The starting design is an antibody Fv modelled against a heavy metal-binding domain-containing protein from Anaerofustis, possibly a single domain of it. Every structure and binding outcome described here comes from computation, and none from measurement.

Target sequence: MKNDIMLTTTETIPGKELEILGMVRGEGIQTNSFSKARADATKNMVKVAQNKQADAIISIRYASSPRIKEKAEILAYGTAVKFK

Starting design: VH: QVQLVQSGAEVKKPGASVKVSCKASGYTLTDYDMHWVRQAPGQGLEWMGTINPNNGDTNYAQKFQGRVSMTRDTSTSTVYMELSSLRYEDTAVYYCARELQPYEFPEPIIYSIPLDYWGQGTLVTVSS VL: QSVLTQPASVSGSPGQSITISCTGTSSDVRSTYGISWYQQHPGKAPKLMIYEGSKRPSGVSSRFSGSKSGNTASLTISGLQAEDEADYYCFSGDYNGNSVFGGGTKLTVL

The predicted pose of the binder on its target:
Amino acid sequence: MKNDIMLTTTETIPGKELEILGMVRGEGIQTNSFSKARADATKNMVKVAQNKQADAIISIRYASSPRIKEKAEILAYGTAVKFK
Amino acid sequence: QVQLVQSGAEVKKPGASVKVSCKASGYTLTDYDMHWVRQAPGQGLEWMGTINPNNGDTNYAQKFQGRVSMTRDTSTSTVYMELSSLRYEDTAVYYCARELQPYEFPEPIIYSIPLDYWGQGTLVTVSS
Amino acid sequence: QSVLTQPASVSGSPGQSITISCTGTSSDVRSTYGISWYQQHPGKAPKLMIYEGSKRPSGVSSRFSGSKSGNTASLTISGLQAEDEADYYCFSGDYNGNSVFGGGTKLTVL
Repeated sequence: MKNDIMLTTTETIPGKELEILGMVRGEGIQTNSFSKARADATKNMVKVAQNKQADAIISIRYASSPRIKEKAEILAYGTAVKFK
Repeated sequence: QVQLVQSGAEVKKPGASVKVSCKASGYTLTDYDMHWVRQAPGQGLEWMGTINPNNGDTNYAQKFQGRVSMTRDTSTSTVYMELSSLRYEDTAVYYCARELQPYEFPEPIIYSIPLDYWGQGTLVTVSS
Repeated sequence: QSVLTQPASVSGSPGQSITISCTGTSSDVRSTYGISWYQQHPGKAPKLMIYEGSKRPSGVSSRFSGSKSGNTASLTISGLQAEDEADYYCFSGDYNGNSVFGGGTKLTVL
């Protein structure tokens, strides 16, 4: 079971062959801090990847929805992978 | 000058509850998750759980599920840990500790959960 | 759930280097990559010394270094000094309630 997950926006990791485990995502919804919303989104995505026993998340992207309800909403998503 | 100041020592009887406070200063409480860690006399550190003080989300160690409640009051920059149904083995020093949040993403990023600032500790003694 | 095993004690003389190990019970070598290390003097709160396996917070002496090999993380203290005498804990955190400290290592400076 893994606590340490490598994160990257690239589709490959030099020197590693990758087994695709599936899409992972997480949301951060905060009222006062986009940095905290982004951190929460990342943590929630990592939690899903840890449950899949991933070695890394590749192709990470962030999307935001500037909803004017006193909340920042940030989605993190990517592809969980395992090293072969 | 990040500082976490906890409430004072408490003496409780078995079966009672205790609520320990942790007041944060020198930073914005809602920007960092807060962890609670205890240490029985002569023993090691034991992780109890965490709270996201911005939205109130919690995550507890299974050992404490059903007995621990972590809350916050953002208006006073304070988090709380309440432990109920106290037993003699709950005698310990209880610490709040702030989770370091990485703001930069060097490649590759190895995600981890370090605790960069700690409160002074609160001794809770359970005795009859 | 997860267990982190540390030696109960280590000792060294002033000026020596010592290493404290922290071994995960999982065979997955990455169980120790994000390990953080804490120093605790008697009666004091723990202090973060190493995080993400090898990074030092501002204000922590370069005599402290972290490394890993297999599923074992190591804290190395070079140029041992009397004030290094303390308890040392490794920590592995996750967001699924499986965060754990190692059992702790008492460092005695002879």

Residues are numbered sequentially along each chain, without an antibody numbering scheme. The Fv sits across a target helix and the target's N-terminal segment. On the helix, VH D33 forms salt bridges with K36 and K43, VH E99 also pairs with K43, VH N52 hydrogen-bonds to D40, and VL Y95 lies against K43 and K47. In CDR-H3, VH I109 and Y111 make backbone hydrogen bonds with target L7 and I5. Each trial is compared with the incumbent, the best design so far, initially this one.

In the first trial, VH N52Y with VL Y95D strongly disfavors predicted binding. N52 in CDR-H2 had bonded to target D40, and Y95 in CDR-L3 had covered target K43 and K47. The variant cannot be placed reliably, so crowding by the new tyrosine and loss of the old ring are only possible explanations.

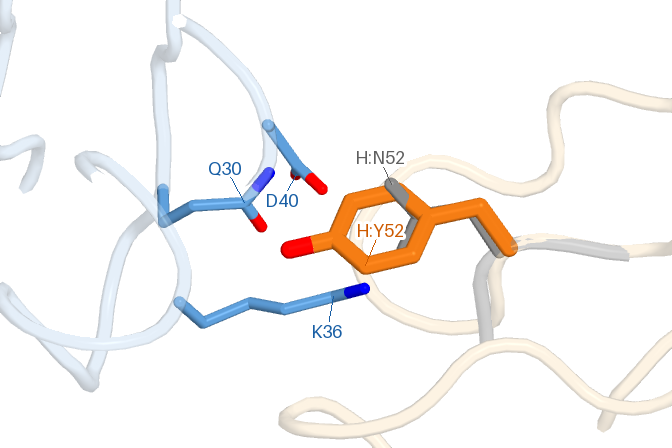
VH N52Y is overlaid on the earlier pose near target Q30, K36 and D40, with the old side chain gray, the new one orange and target residues blue. In every panel, a dashed line is a polar contact in that particular model; a bond that most other predictions lack is treated as absent in the text.

VH Y32F with VH N52E is predicted to destabilize binding. Y32 in CDR-H1 only grazed target K36, whereas glutamate at 52 would bring a negative charge toward target D40. Repulsion is plausible, but the pose is again uncertain.

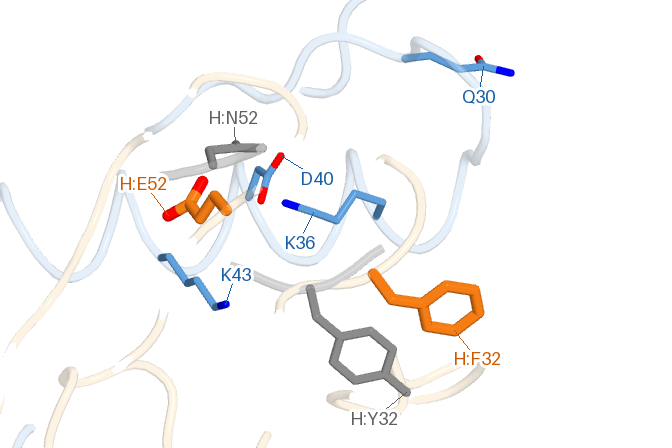
VH N52E and Y32F are shown with target Q30, K36, D40 and K43.

VH Y32K with VL N96Y likely makes the binder neither tighter nor looser. The lysine remains marginal to target K36. In CDR-L3, the tyrosine trades a hydrogen bond to target N51 for one to the K47 backbone and rests against K47 and Q50. The starting design remains the incumbent.

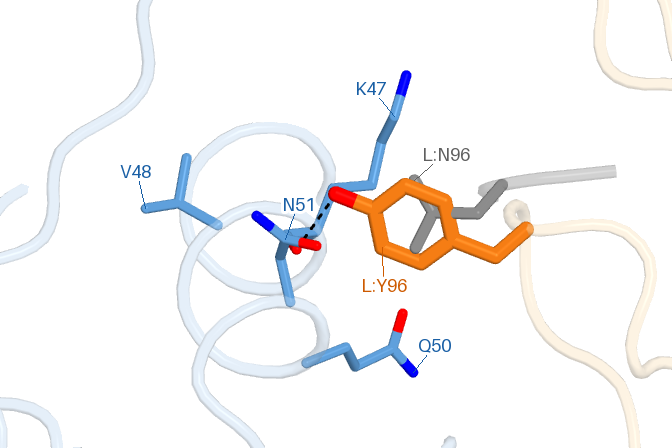
VL N96Y is shown with target K47, V48, Q50 and N51.

With VH P108V, VL S31G and VL D94N, the predicted hold tightens, and all three are carried forward. V108 in CDR-H3 settles against target M6, where proline only brushed L7, while G31 gives up serine's contact with target K2. N94, whose amide can donate hydrogen bonds as well as accept them, bonds to target N3 and Q50, which aspartate scarcely engaged. These gains may outweigh backbone bonds lost to target D4 and I5.

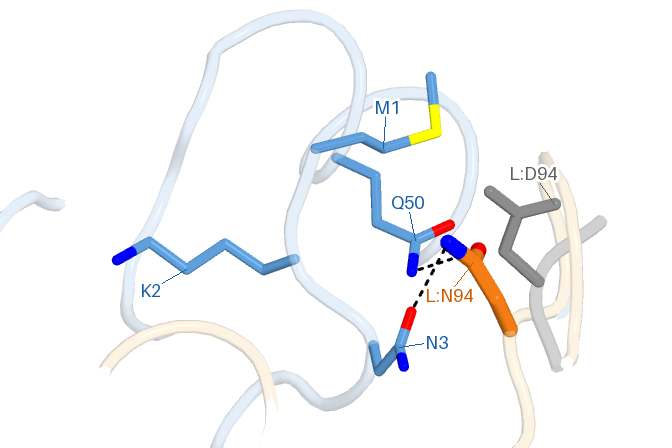
VL D94N is shown with target M1, K2, N3 and Q50.

VH E107G with VL N96S favors predicted binding and becomes the incumbent. Locally, both changes lose contacts: G107 drops a backbone bond to target T8, and S96 releases target M1, K47 and N51. The pose shifts, however, bringing VH F105 against target I60 and letting VH D31 and N54 bond to target S33 and N32. The benefit may lie in this reseating.

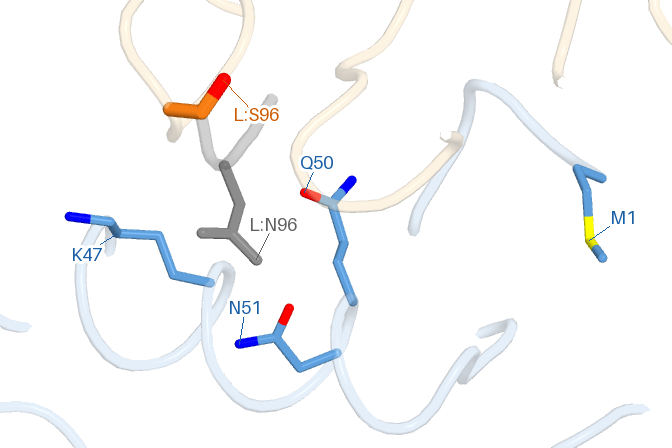
VL N96S is shown with target M1, K47, Q50 and N51.

The combination of VH I109T, VH Y111F and VL Y33N is computed to be destabilizing. F111 preserves the tyrosine's contacts, but the smaller, polar T109 keeps only its backbone bond to target L7. In CDR-L1, N33 exchanges packing against target V46 and Q50 for a backbone bond to D4. The pose moves, and reduced nonpolar contact may explain the loss.

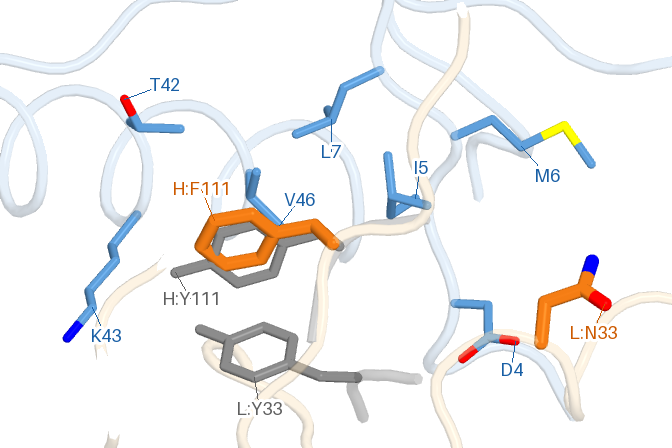
VH Y111F and VL Y33N are shown with target D4, I5, L7, K43 and V46.

VH D31F with VL G34A likely yields a much looser binder. Phenylalanine lies against target N32 and S33 but cannot replace aspartate's hydrogen bond to S33, while alanine adds a methyl group against target D4. In the shifted pose, VH N54 also loses its bond to the target N32 backbone, suggesting that this loop is better served by polar partners.

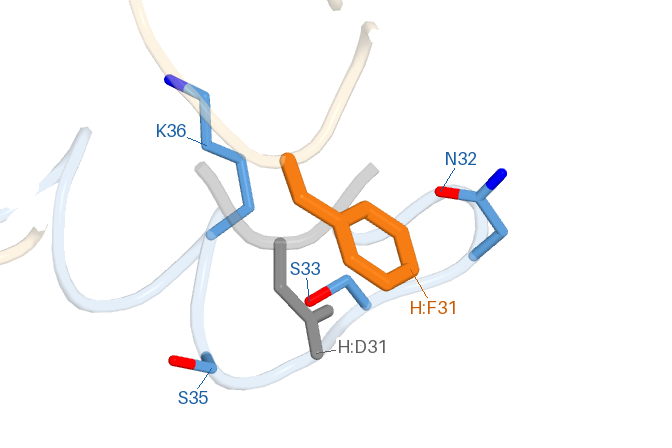
VH D31F is shown with target N32, S33, S35 and K36.

With VH I110T and VL S26R, the modelled hold loosens. Threonine in CDR-H3 still meets target D4, as isoleucine did, and arginine finds no lasting partner where serine only skimmed target M1. The contacts do not explain the decline.

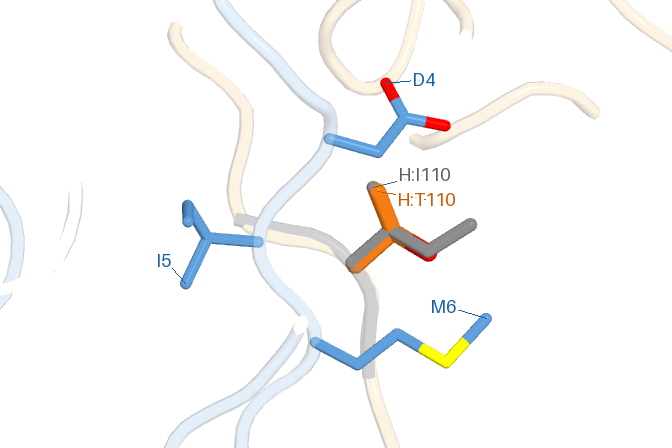
VH I110T is shown with target D4, I5 and M6.

VH Y103M with VL S26F strongly disfavors binding in the prediction. The original residues were peripheral, near target R38 and M1 respectively, and neither replacement keeps a stable contact. The cost may be indirect, since the binder moves and loses the bonds from VH D31 to target S33 and from VH N54 to the target N32 backbone.

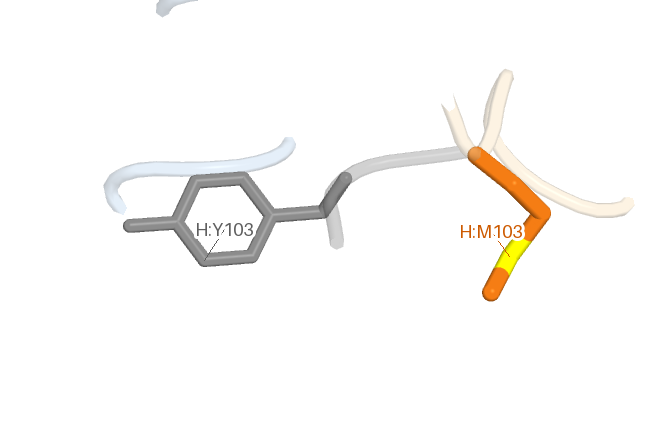
VH Y103M is shown with the old binder overlaid on the new pose and no target residue close enough to draw.

VH L100P with VH V108P is predicted to be strongly destabilizing. Position 100 has no persistent target contact before or after, while P108 retains target M6 and T8 but loses I13. Proline restricts the backbone and removes its amide hydrogen, so the pair may reshape CDR-H3, consistent with the altered pose.

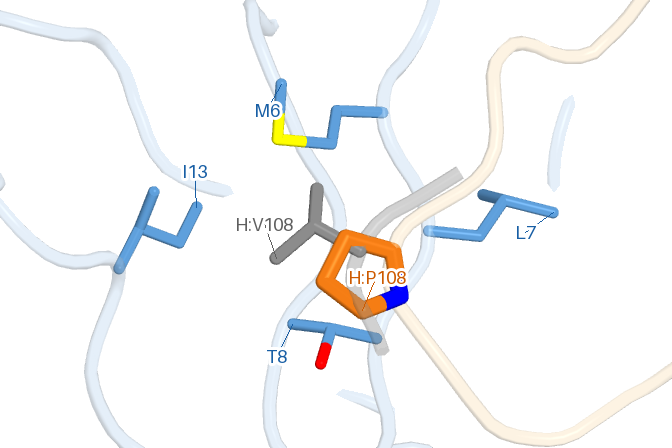
VH V108P is shown with target M6, L7, T8 and I13.

VH N54D with VH Y111A likely gives a tighter binder, and both are kept. D54 in CDR-H2 still hydrogen-bonds to target N32, though its charge lies near target D40. A111 relinquishes the ring's contacts with target L7 and K43 but retains V46 and the backbone bond to I5, while VL Y95 gains contact with V46. The ring is evidently dispensable in this pairing, although neither change can be credited alone.

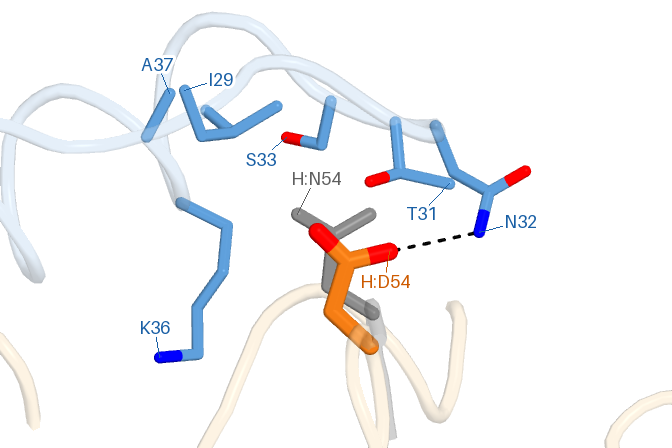
VH N54D is shown with target I29, T31, N32, S33, K36 and A37.

With VL T32V and VL S54T, the predicted hold tightens, giving a new incumbent. Valine, like threonine, only skirts target N3 and D4, and position 54 in CDR-L2 stays out of contact. Elsewhere, VL L4 meets target M1 and VH F105 trades target Y62 for T8, so any benefit is probably indirect.

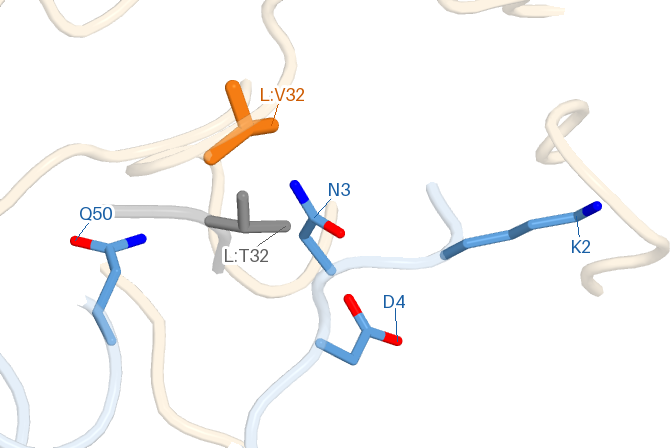
VL T32V is shown with target K2, N3, D4 and Q50.

Together, VH E104D, VH F105P and VL Y33D strongly disfavor predicted binding. D104 gains a salt bridge to target R38 that glutamate lacked. However, P105 abandons the ring's contacts with target L7, T8, T9 and I60, and VL D33 loses packing against target V46 and Q50 along with a hydrogen bond to Q50. The pose shifts, and the new ion pair apparently cannot compensate for the missing aromatics.

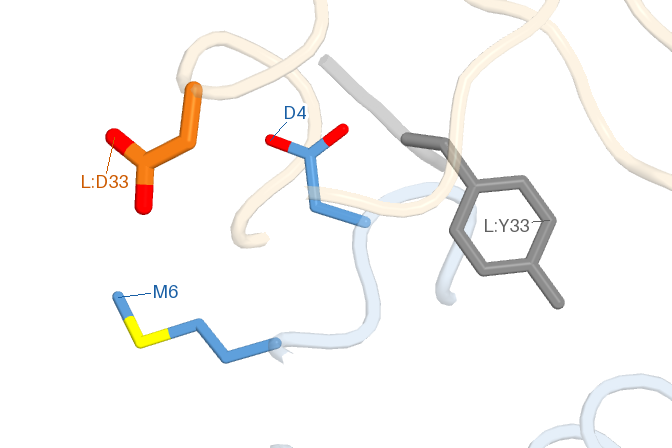
VL Y33D is shown near target D4 and M6, with the old binder overlaid on the new pose.

The set of VH E99D, VH Y103H and VL Y95L is computed to destabilize binding greatly. E99 had paired with target K43, Y103 had come to rest on target S35 and A39, and Y95 had spanned target K43, V46 and K47. Smaller side chains may fall short of these partners, but no dependable pose emerges to test this.

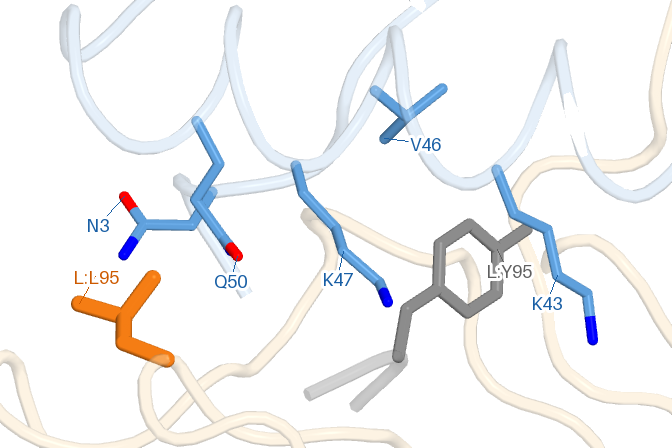
VL Y95L is overlaid on the earlier pose near target K43, V46, K47 and Q50.

VH T30G, VH I110N and VL Y95W likely make the binder far looser. Glycine largely withdraws from target N32, and asparagine moves from target D4 to I5, bonding to its backbone. The larger tryptophan keeps target K43 but leaves V46 and K47 for L7 and T42. Its bulk may contribute to the shifted pose, in which VH D31 no longer bonds to target S33.

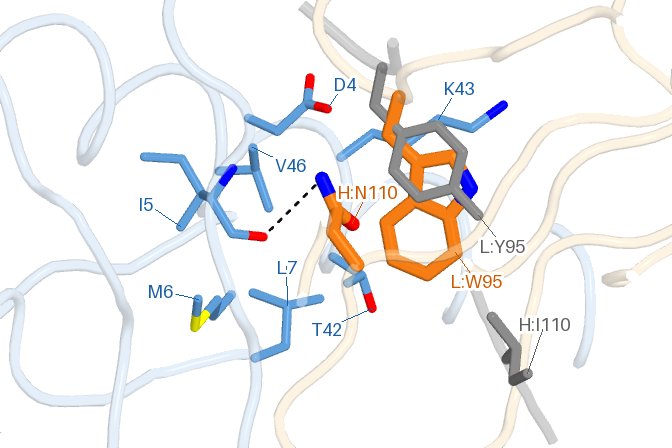
VL Y95W and VH I110N are shown with target D4, I5, L7, T42, K43 and V46, with the old binder overlaid on the new pose.

The best design therefore carries VH N54D, E107G, P108V and Y111A with VL S31G, T32V, S54T, D94N and N96S. Its interface is modelled with confidence, and its predicted binding is far better than that of the start.

Final design: VH: QVQLVQSGAEVKKPGASVKVSCKASGYTLTDYDMHWVRQAPGQGLEWMGTINPDNGDTNYAQKFQGRVSMTRDTSTSTVYMELSSLRYEDTAVYYCARELQPYEFPGVIIASIPLDYWGQGTLVTVSS VL: QSVLTQPASVSGSPGQSITISCTGTSSDVRGVYGISWYQQHPGKAPKLMIYEGTKRPSGVSSRFSGSKSGNTASLTISGLQAEDEADYYCFSGNYSGNSVFGGGTKLTVL

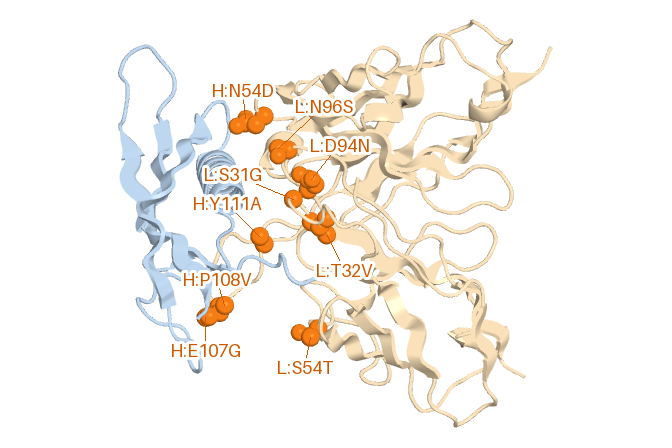
The final complex is shown with the target pale blue, the binder pale orange and side chains that differ from the start as orange spheres.

The predictions favor acidic side chains at VH 33 and 99 facing the target's helical lysines, asparagine at VH 52 for target D40, and small hydrogen-bonding residues at VH 31 and 54 for target S33 and N32. Along the target's N-terminal segment, they favor backbone pairing through VH 109 and 111, nonpolar side chains at VH 108 to 110, and phenylalanine at VH 105 reaching L7 to T9 and I60. Tyrosines at VL 33, VL 95 and VH 103 cover the helix, while small residues suffice at VH 107, VH 111 and VL 96. The predictions argue against replacing those contacting aromatics, adding bulk at VH 31 or 52, and introducing prolines into CDR-H3. Because every trial combines changes, these preferences remain inferences about individual positions.